Q: Which surface does this nanobody cover on its target, a YlxR family protein from Chloroflexota?

Target: MAPKRRRGKHIPQRTCIGCRTVSSKWEMIRVVRTPDGVRVDPTRRLPGRGAYVHANRACWEAAFKRRAFAHALRTTLTQEDIQHLRAFMETLPHEPVNDATQTPTEQGG

Starting nanobody: QLQLVESGGGLVQAGGSMRLSCAASRNVLVYWTGWHRQAPGKQRELVAKILLEITEYADSVKGRFTISRDNTKNTVYLQMNSLKVEDTAVYYCAAQPEGDERPYWGQGTQVTVSS

A model of the two together, with the target as the first chain:
């Protein structure tokens, strides 16, 4: 099959702050700094500085291990921010969203 | 290449309950995923959809239907309670990527509510 035709204007790319690979932002979860703290932004419409992470546990764990949320958002995470983000991570599957051929099922589980 | 397979439809008496399942061939967590229905002679309409922690429901089903998800099975559920004859329709699972991409659709499952 030919590569997916690029529409030119509607598929912006972002680097996942966990695994450091580039994907469509539509395949990742946006996390944003808001005046009330750092929050997951499911529709990607909240104003503010954002960071993107793939929708799987491994990428989120890597982002925590590297302290990547604070760096990408240019802020210090409060304990409340960390608790919120970790609670969200616990709802995520262990497999990557964007390309199942790379899913290390035993590691993602 | 995303495949969606619905199950759980059938015949039920008014006031009864039914649960639909939609199994996806891969993770759809970042897609609006949910259920649309089409009654004979009517346009397909949204019933319920879920994206991460956000759910949306058609007004006609609020309080009666609940959408949920099991990420370990890549499956989205629609729990339908207090069913009414007007809920009779073919129910389709759909997963909508953000942006301009077309939704993925299942083949549909018939739900028939008899009085």
């Amino acid at each position: 099959m030919a590569p997916k035709r690029r529409r030119g204007k509607h598929i912006p790319q972002r680097t996942c702050i966990g695994c450091r690979t580039v994907s469509s932002k539509w395949e990742m979860i946006r996390v944003v700094r808001t005046p009330d703290g750092v929050r997951v932004d499911p529709t990607r419409r909240l104003p503010g500085r954002g960071a993107y992470v793939h929708a799987n546990r491994a990428c989120w764990e890597a982002a925590f291990k590297r302290r990547a949320f604070a760096h990408a958002l240019r802020t210090t995470l409060t304990q409340e921010d960390i608790q919120h983000l970790r609670a969200f991570m616990e709802t995520l599957p262990h497999e990557p969203v964007n390309d199942a051929t790379q899913t290390p099922t035993e590691q993602g589980g | 290449q995303l495949q969606l397979v619905e199950s759980g439809g059938g015949l039920v008496q008014a006031g009864g309950s039914m649960r639909l399942s939609c199994a996806a061939s891969r993770n759809v967590l970042v897609y609006w995923t949910g259920w649309h229905r089409q009654a004979p002679g009517k346009q397909r309409e949204l019933v319920a959809k879920i994206l991460l922690e956000i759910t949306e429901y058609a007004d006609s089903v609020k309080g009666r239907f609940t959408i949920s998800r099991d990420n370990t099975k890549n499956t989205v559920y629609l729990q339908m309670n207090s069913l009414k004859v007007e809920d009779t329709a073919v129910y389709y699972c759909a997963a909508q990527p953000e942006g301009d991409e077309r939704p993925y659709w299942g083949q549909g499952t018939q739900v028939t509510v008899s009085s």

A: It covers a patch made mostly of loops, with target Ile29, Pro42 and the helical Phe88 providing nonpolar surface near Trp26 and Glu27. Numbering is sequential along each chain and follows no antibody scheme. All structures and binding effects here are computed, not measured.

Q: Up, down or flat: how does the binder substitution Ile54Pro affect binding?

A: Far down, in the prediction. Binder Ile54, in CDR2, rests against target Pro42, whereas the variant has no reliable bound pose. Proline restricts the backbone and removes an amide hydrogen, which may distort the loop.

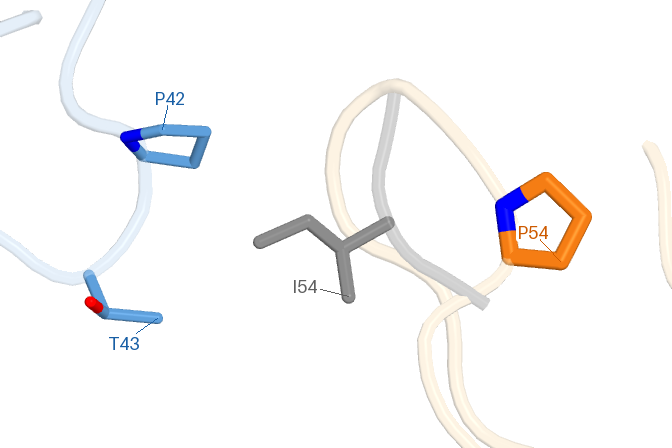
Ile54Pro is overlaid on the baseline pose near target Pro42 and Thr43, with the old side chain gray, the new one orange and target residues blue. Only one of the repeated predictions is pictured each time, with dashes for its possible hydrogen bonds; the discussion ignores those that don't recur across predictions.

Q: What does Leu29Val do to affinity?

A: It leaves predicted affinity about unchanged, so leucine stays. In CDR1, binder Leu29 grazes target Ala55, Leu92 and Pro93. Valine settles against Ala55 and Pro93 as the pose shifts, suggesting that either aliphatic side chain fits.

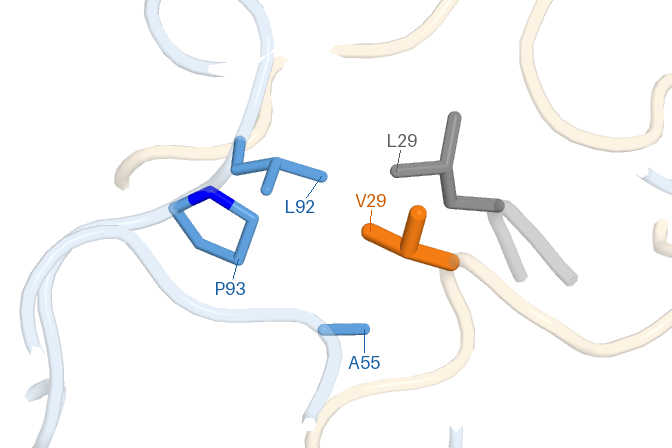
Leu29Val is shown with target Ala55, Leu92 and Pro93.

Q: Where does Leu51Asp+Glu98Tyr land relative to the baseline, the best design so far?

A: Far below it, as modelled. Binder Leu51 lies against target Pro42 and Thr43, and Glu98 in CDR3 against target Trp26. The variant cannot be placed confidently. Burying aspartate's charge could be costly, but the two effects cannot be separated.

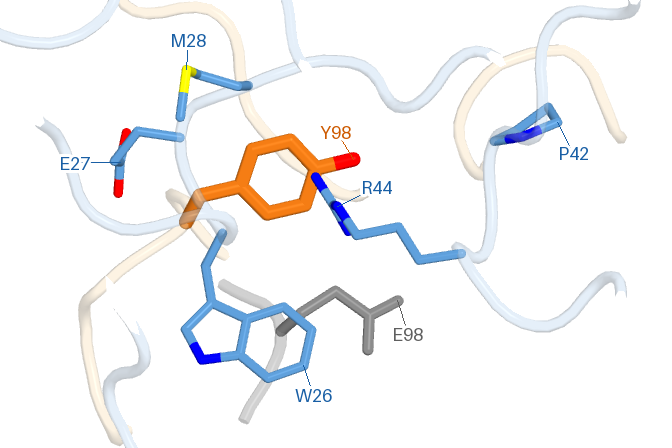
Glu98Tyr is overlaid on the baseline pose near target Trp26, Pro42 and Arg44.

Q: Is binding up, down or flat with Val30Arg?

A: Predicted binding is sharply down. Binder Val30 sits against target Glu27, and arginine yields no dependable pose. A salt bridge might seem attractive, but there is probably too little room for so long a side chain.

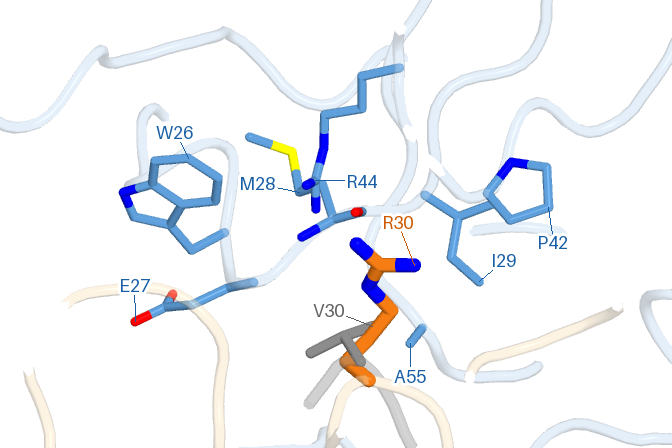
Val30Arg is shown with target Trp26, Glu27, Met28 and Ile29.

Q: Tell me what Ile54Tyr+Glu101Trp does to affinity.

A: It greatly lowers the expected affinity. Binder Ile54 touches target Pro42, while binder Glu101 has no lasting contact. No convincing complex emerges with the two aromatics. Crowding at position 54 is plausible, though either substitution could contribute.

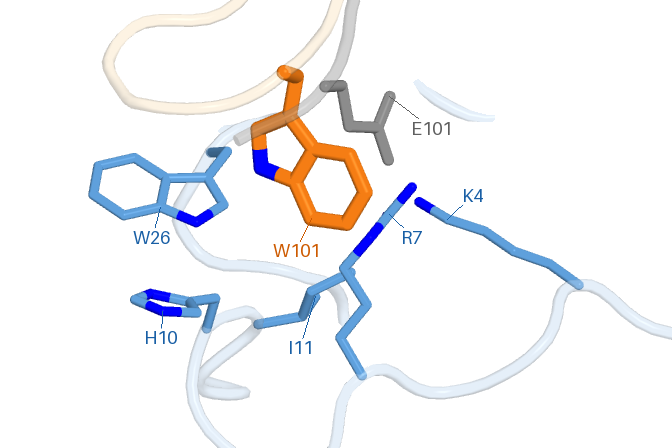
Glu101Trp is overlaid on the baseline pose near target Arg7, His10 and Trp26.

Q: Where does Leu52Lys land against the baseline?

A: Far below it in the prediction, with no settled pose. Binder Leu52 nestles among target Ile29, Pro42 and Phe88. Lysine would bring a charge into that hydrophobic cluster, probably giving up water without adequate compensation.

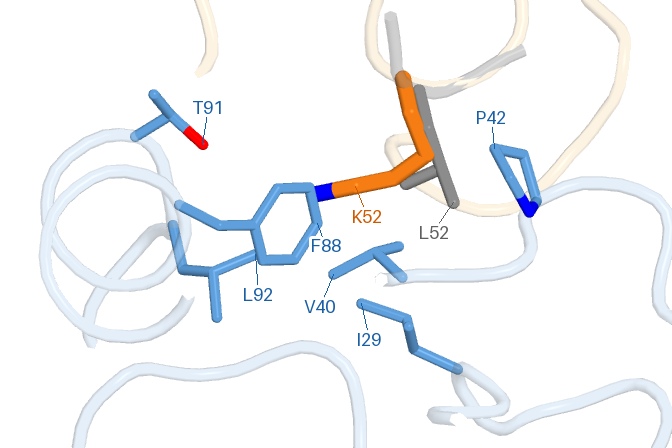
Leu52Lys is overlaid on the baseline pose near target Ile29, Pro42 and Phe88.

Q: Up, down or flat for Leu29Phe?

A: Down, as computed. Leucine only brushes target Ala55, Leu92 and Pro93, and phenylalanine leaves the placement uncertain. Since valine is tolerated, the rigid ring may be too bulky here.

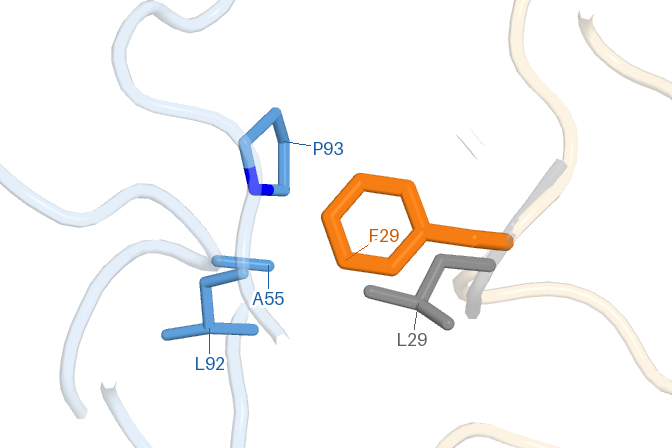
Leu29Phe is shown with target Ala55, Leu92 and Pro93.

Q: What happens to affinity with Leu51Trp+Asp100Gln?

A: Predicted affinity falls steeply, and no reliable pose remains. Binder Leu51 fits against target Pro42 and Thr43, while binder Asp100 has no consistent partner. That makes tryptophan's bulk the likelier cause, although this pair does not isolate it.

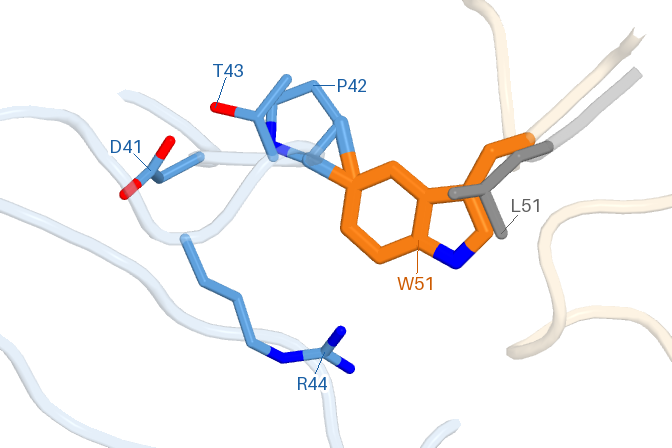
Leu51Trp is shown with target Asp41, Pro42, Thr43 and Arg44.

Q: How does Asp100Asn compare with the baseline?

A: On par, as modelled, and it is not kept. Neither side chain holds a steady contact with the target, so removing this CDR3 charge seems to matter little.

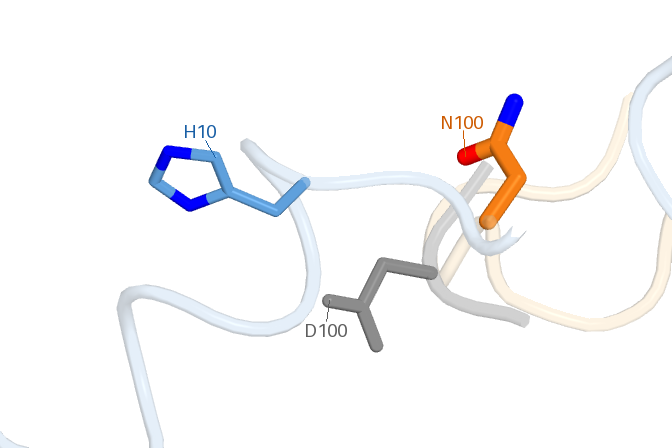
Asp100Asn is shown with target His10.

Q: Which way does binding move with Val30Tyr?

A: Far down, by prediction. Valine's fit against target Glu27 gives way to an unresolved pose. Tyrosine and arginine differ chemically but are both large, which suggests a size limit.

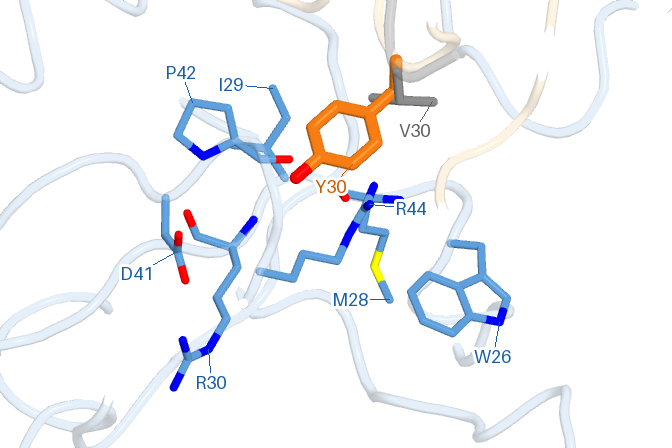
Val30Tyr is overlaid on the baseline pose near target Trp26, Met28 and Ile29.

Q: What does Ile54Trp do to affinity?

A: It lowers computed affinity severely. Isoleucine leans on target Pro42, but tryptophan produces no trustworthy pose. Both are hydrophobic, so shape and size probably matter here too.

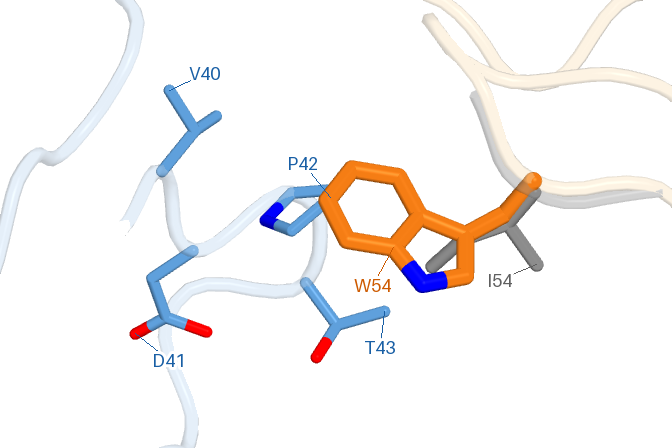
Ile54Trp is overlaid on the baseline pose near target Val40, Pro42 and Thr43.

Q: Where does Glu98Gln land?

A: Above the baseline in the prediction, and it is carried forward. Binder Gln98 keeps glutamate's contact with target Trp26 and adds hydrogen bonds to target Arg44 and the Pro42 backbone. An amide can donate a hydrogen bond to a backbone carbonyl, which a carboxylate cannot, and that may explain the gain.

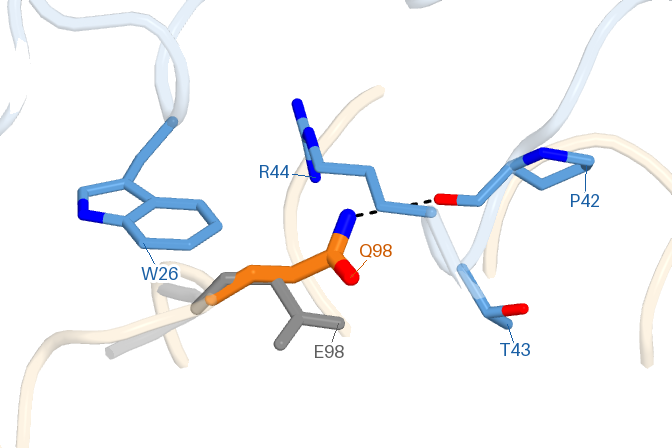
Glu98Gln is shown with target Trp26, Pro42 and Arg44.

Q: Up, down or flat for Val30Ala+Ile54Leu?

A: Down from the new baseline, as modelled. Binder Val30 touches target Glu27 and Ile29 in that baseline, whereas alanine touches Glu27 and Met28. Position 54 keeps its contact with target Pro42. Alanine may underfill its space, but it is not tested alone.

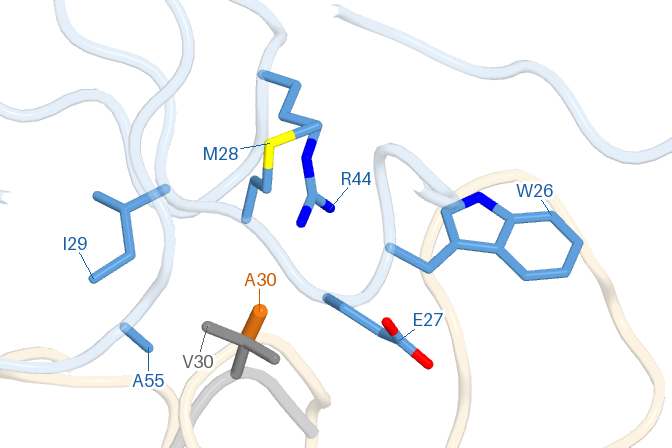
Val30Ala is shown with target Glu27, Met28 and Ile29.

Q: Tell me how Ile54Leu+Gln98Ile affects affinity.

A: It lowers predicted affinity. Binder Leu54 still meets target Pro42, but the pose shifts. Binder Ile98 rests against target Arg44, giving up glutamine's Trp26 contact and hydrogen bonds. Losing those polar interactions is a plausible cause.

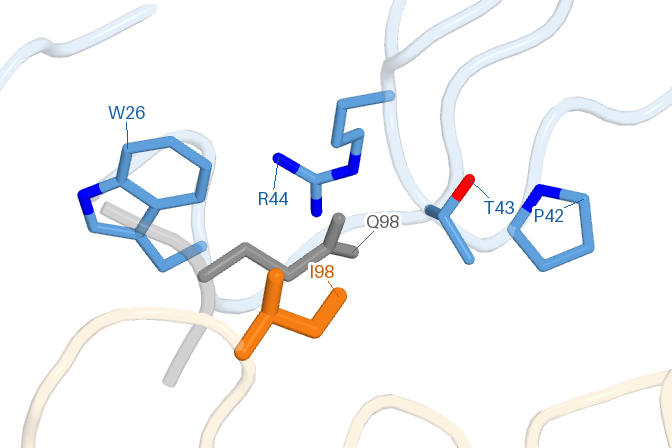
Gln98Ile is shown with target Trp26, Pro42 and Arg44.

Q: Where does Ile54Leu+Asp100Gln stand relative to the baseline?

A: Above it, as computed, and both substitutions are kept. Leucine touches target Pro42 as isoleucine does, and binder position 100 still has no stable partner. Elsewhere, binder Leu52 regains contact with target Ile29, and framework Asn71 with target Pro93. A subtle reseating may help, but neither substitution can take sole credit.

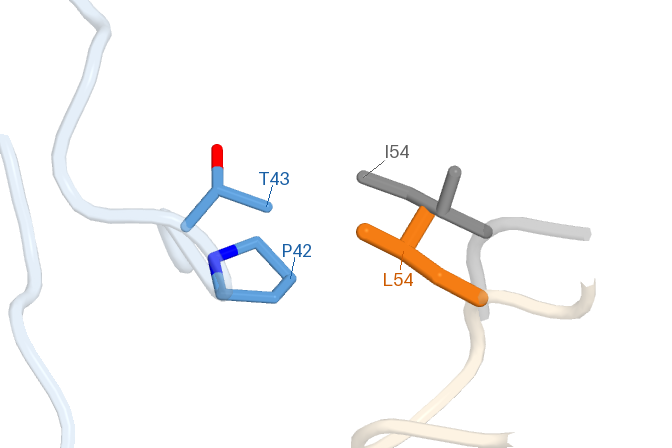
Ile54Leu is shown with target Pro42 and Thr43.

Q: Does Glu53Phe send binding up, down or neither?

A: Up, in the prediction, and this variant becomes the baseline. Binder Glu53 only skims target Phe88, while phenylalanine lies against Val40, Pro42 and Phe88. Covering that nonpolar patch with a ring apparently outweighs losing the contact between binder Asn71 and target Pro93.

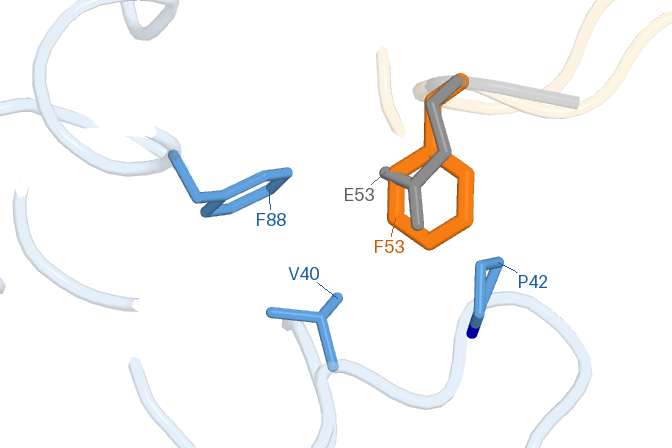
Glu53Phe is shown with target Val40, Pro42 and Phe88.

Q: What does Val30Asp do to affinity?

A: It cuts predicted affinity sharply, leaving no credible pose. Aspartate is close to valine in size, but would put a negative charge where valine meets target Glu27. Repulsion and the cost of shedding water are likely reasons.

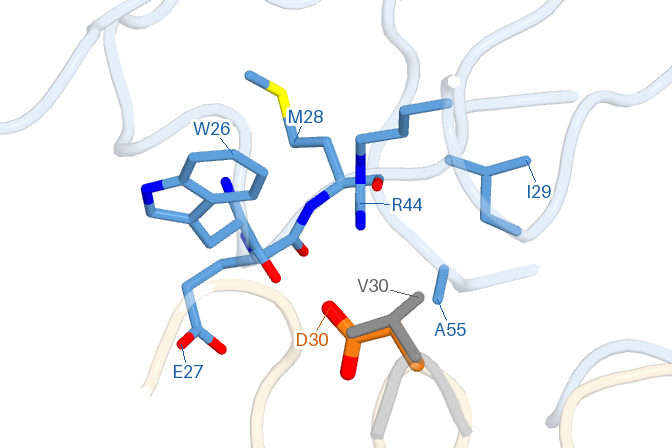
Val30Asp is overlaid on the baseline pose near target Glu27, Met28 and Ile29.

Q: Where does Tyr31Arg+Gln98Tyr land?

A: Far below the baseline, as modelled, with no clear placement. Binder Tyr31 both rests against and hydrogen bonds to target Glu27, while binder Gln98 engages target Trp26, Pro42 and Arg44. Both sets of interactions are at stake, so the loss cannot be apportioned.

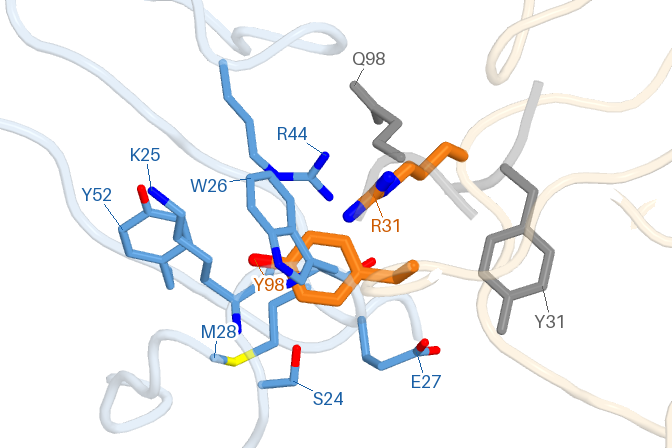
Tyr31Arg+Gln98Tyr is overlaid on the baseline pose near target Trp26, Glu27 and Arg44.

Q: Up, down or flat for Tyr31Lys?

A: Far down, by prediction, and the pose is undetermined. Lysine complements the charge of target Glu27, yet apparently cannot replace tyrosine's combination of ring packing and hydrogen bonding there.

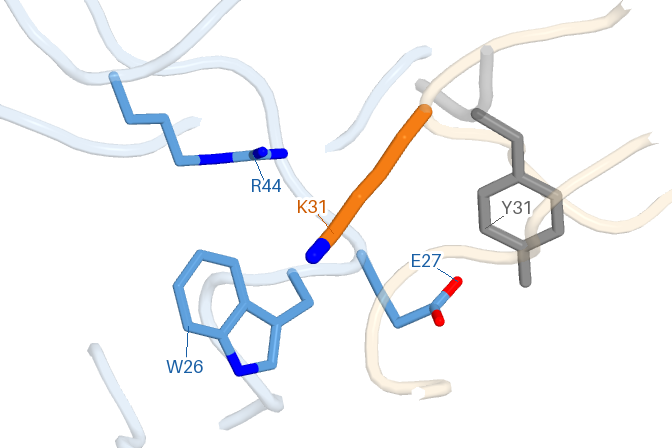
Tyr31Lys is overlaid on the baseline pose near target Trp26, Glu27 and Arg44.

Q: Which design ranks highest overall?

A: The one carrying Glu53Phe+Ile54Leu+Glu98Gln+Asp100Gln. Its predicted binding is far better than that of the starting nanobody, and its interface is modelled with confidence.

Its sequence: QLQLVESGGGLVQAGGSMRLSCAASRNVLVYWTGWHRQAPGKQRELVAKILLFLTEYADSVKGRFTISRDNTKNTVYLQMNSLKVEDTAVYYCAAQPQGQERPYWGQGTQVTVSS

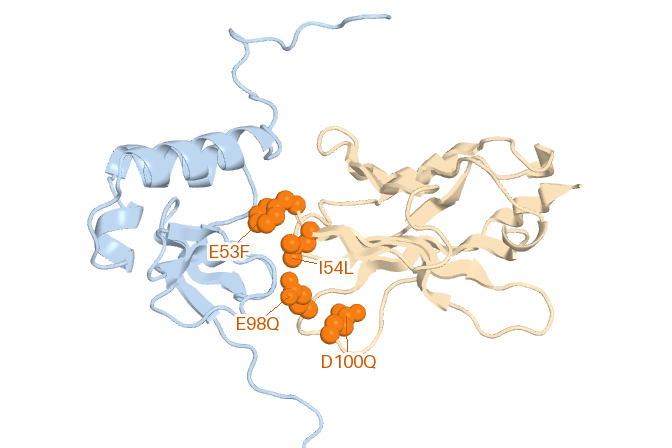
The final complex shows the target in pale blue and the binder in pale orange, with side chains that differ from the start as orange spheres.

Q: What does this target want from a binder?

A: The predictions favor a hydrophobic CDR2 around target Pro42. Binder Leu51 also reaches target Thr43, Leu52 reaches target Ile29 and Phe88, and Phe53 covers target Val40 and Phe88. Leucine or isoleucine suits position 54.

Around that core, they favor a compact binder Val30 and a hydrogen-bonding Tyr31 against target Glu27, and an amide at binder position 98 for target Arg44 and the Pro42 backbone. Leucine or valine fits binder position 29. Binder Asn27 and Asn71 hydrogen bond to the backbones of target Ala55 and Thr91, respectively, though no variant tests them.

On the binder, the predictions argue against bulk at positions 29 and 30, aspartate at 30, lysine at 31 or 52, and proline or tryptophan at 54. Aspartate or tryptophan at 51 also looks unfavorable, on paired evidence only. Near target Glu27, they favor a close fit over an opposite charge.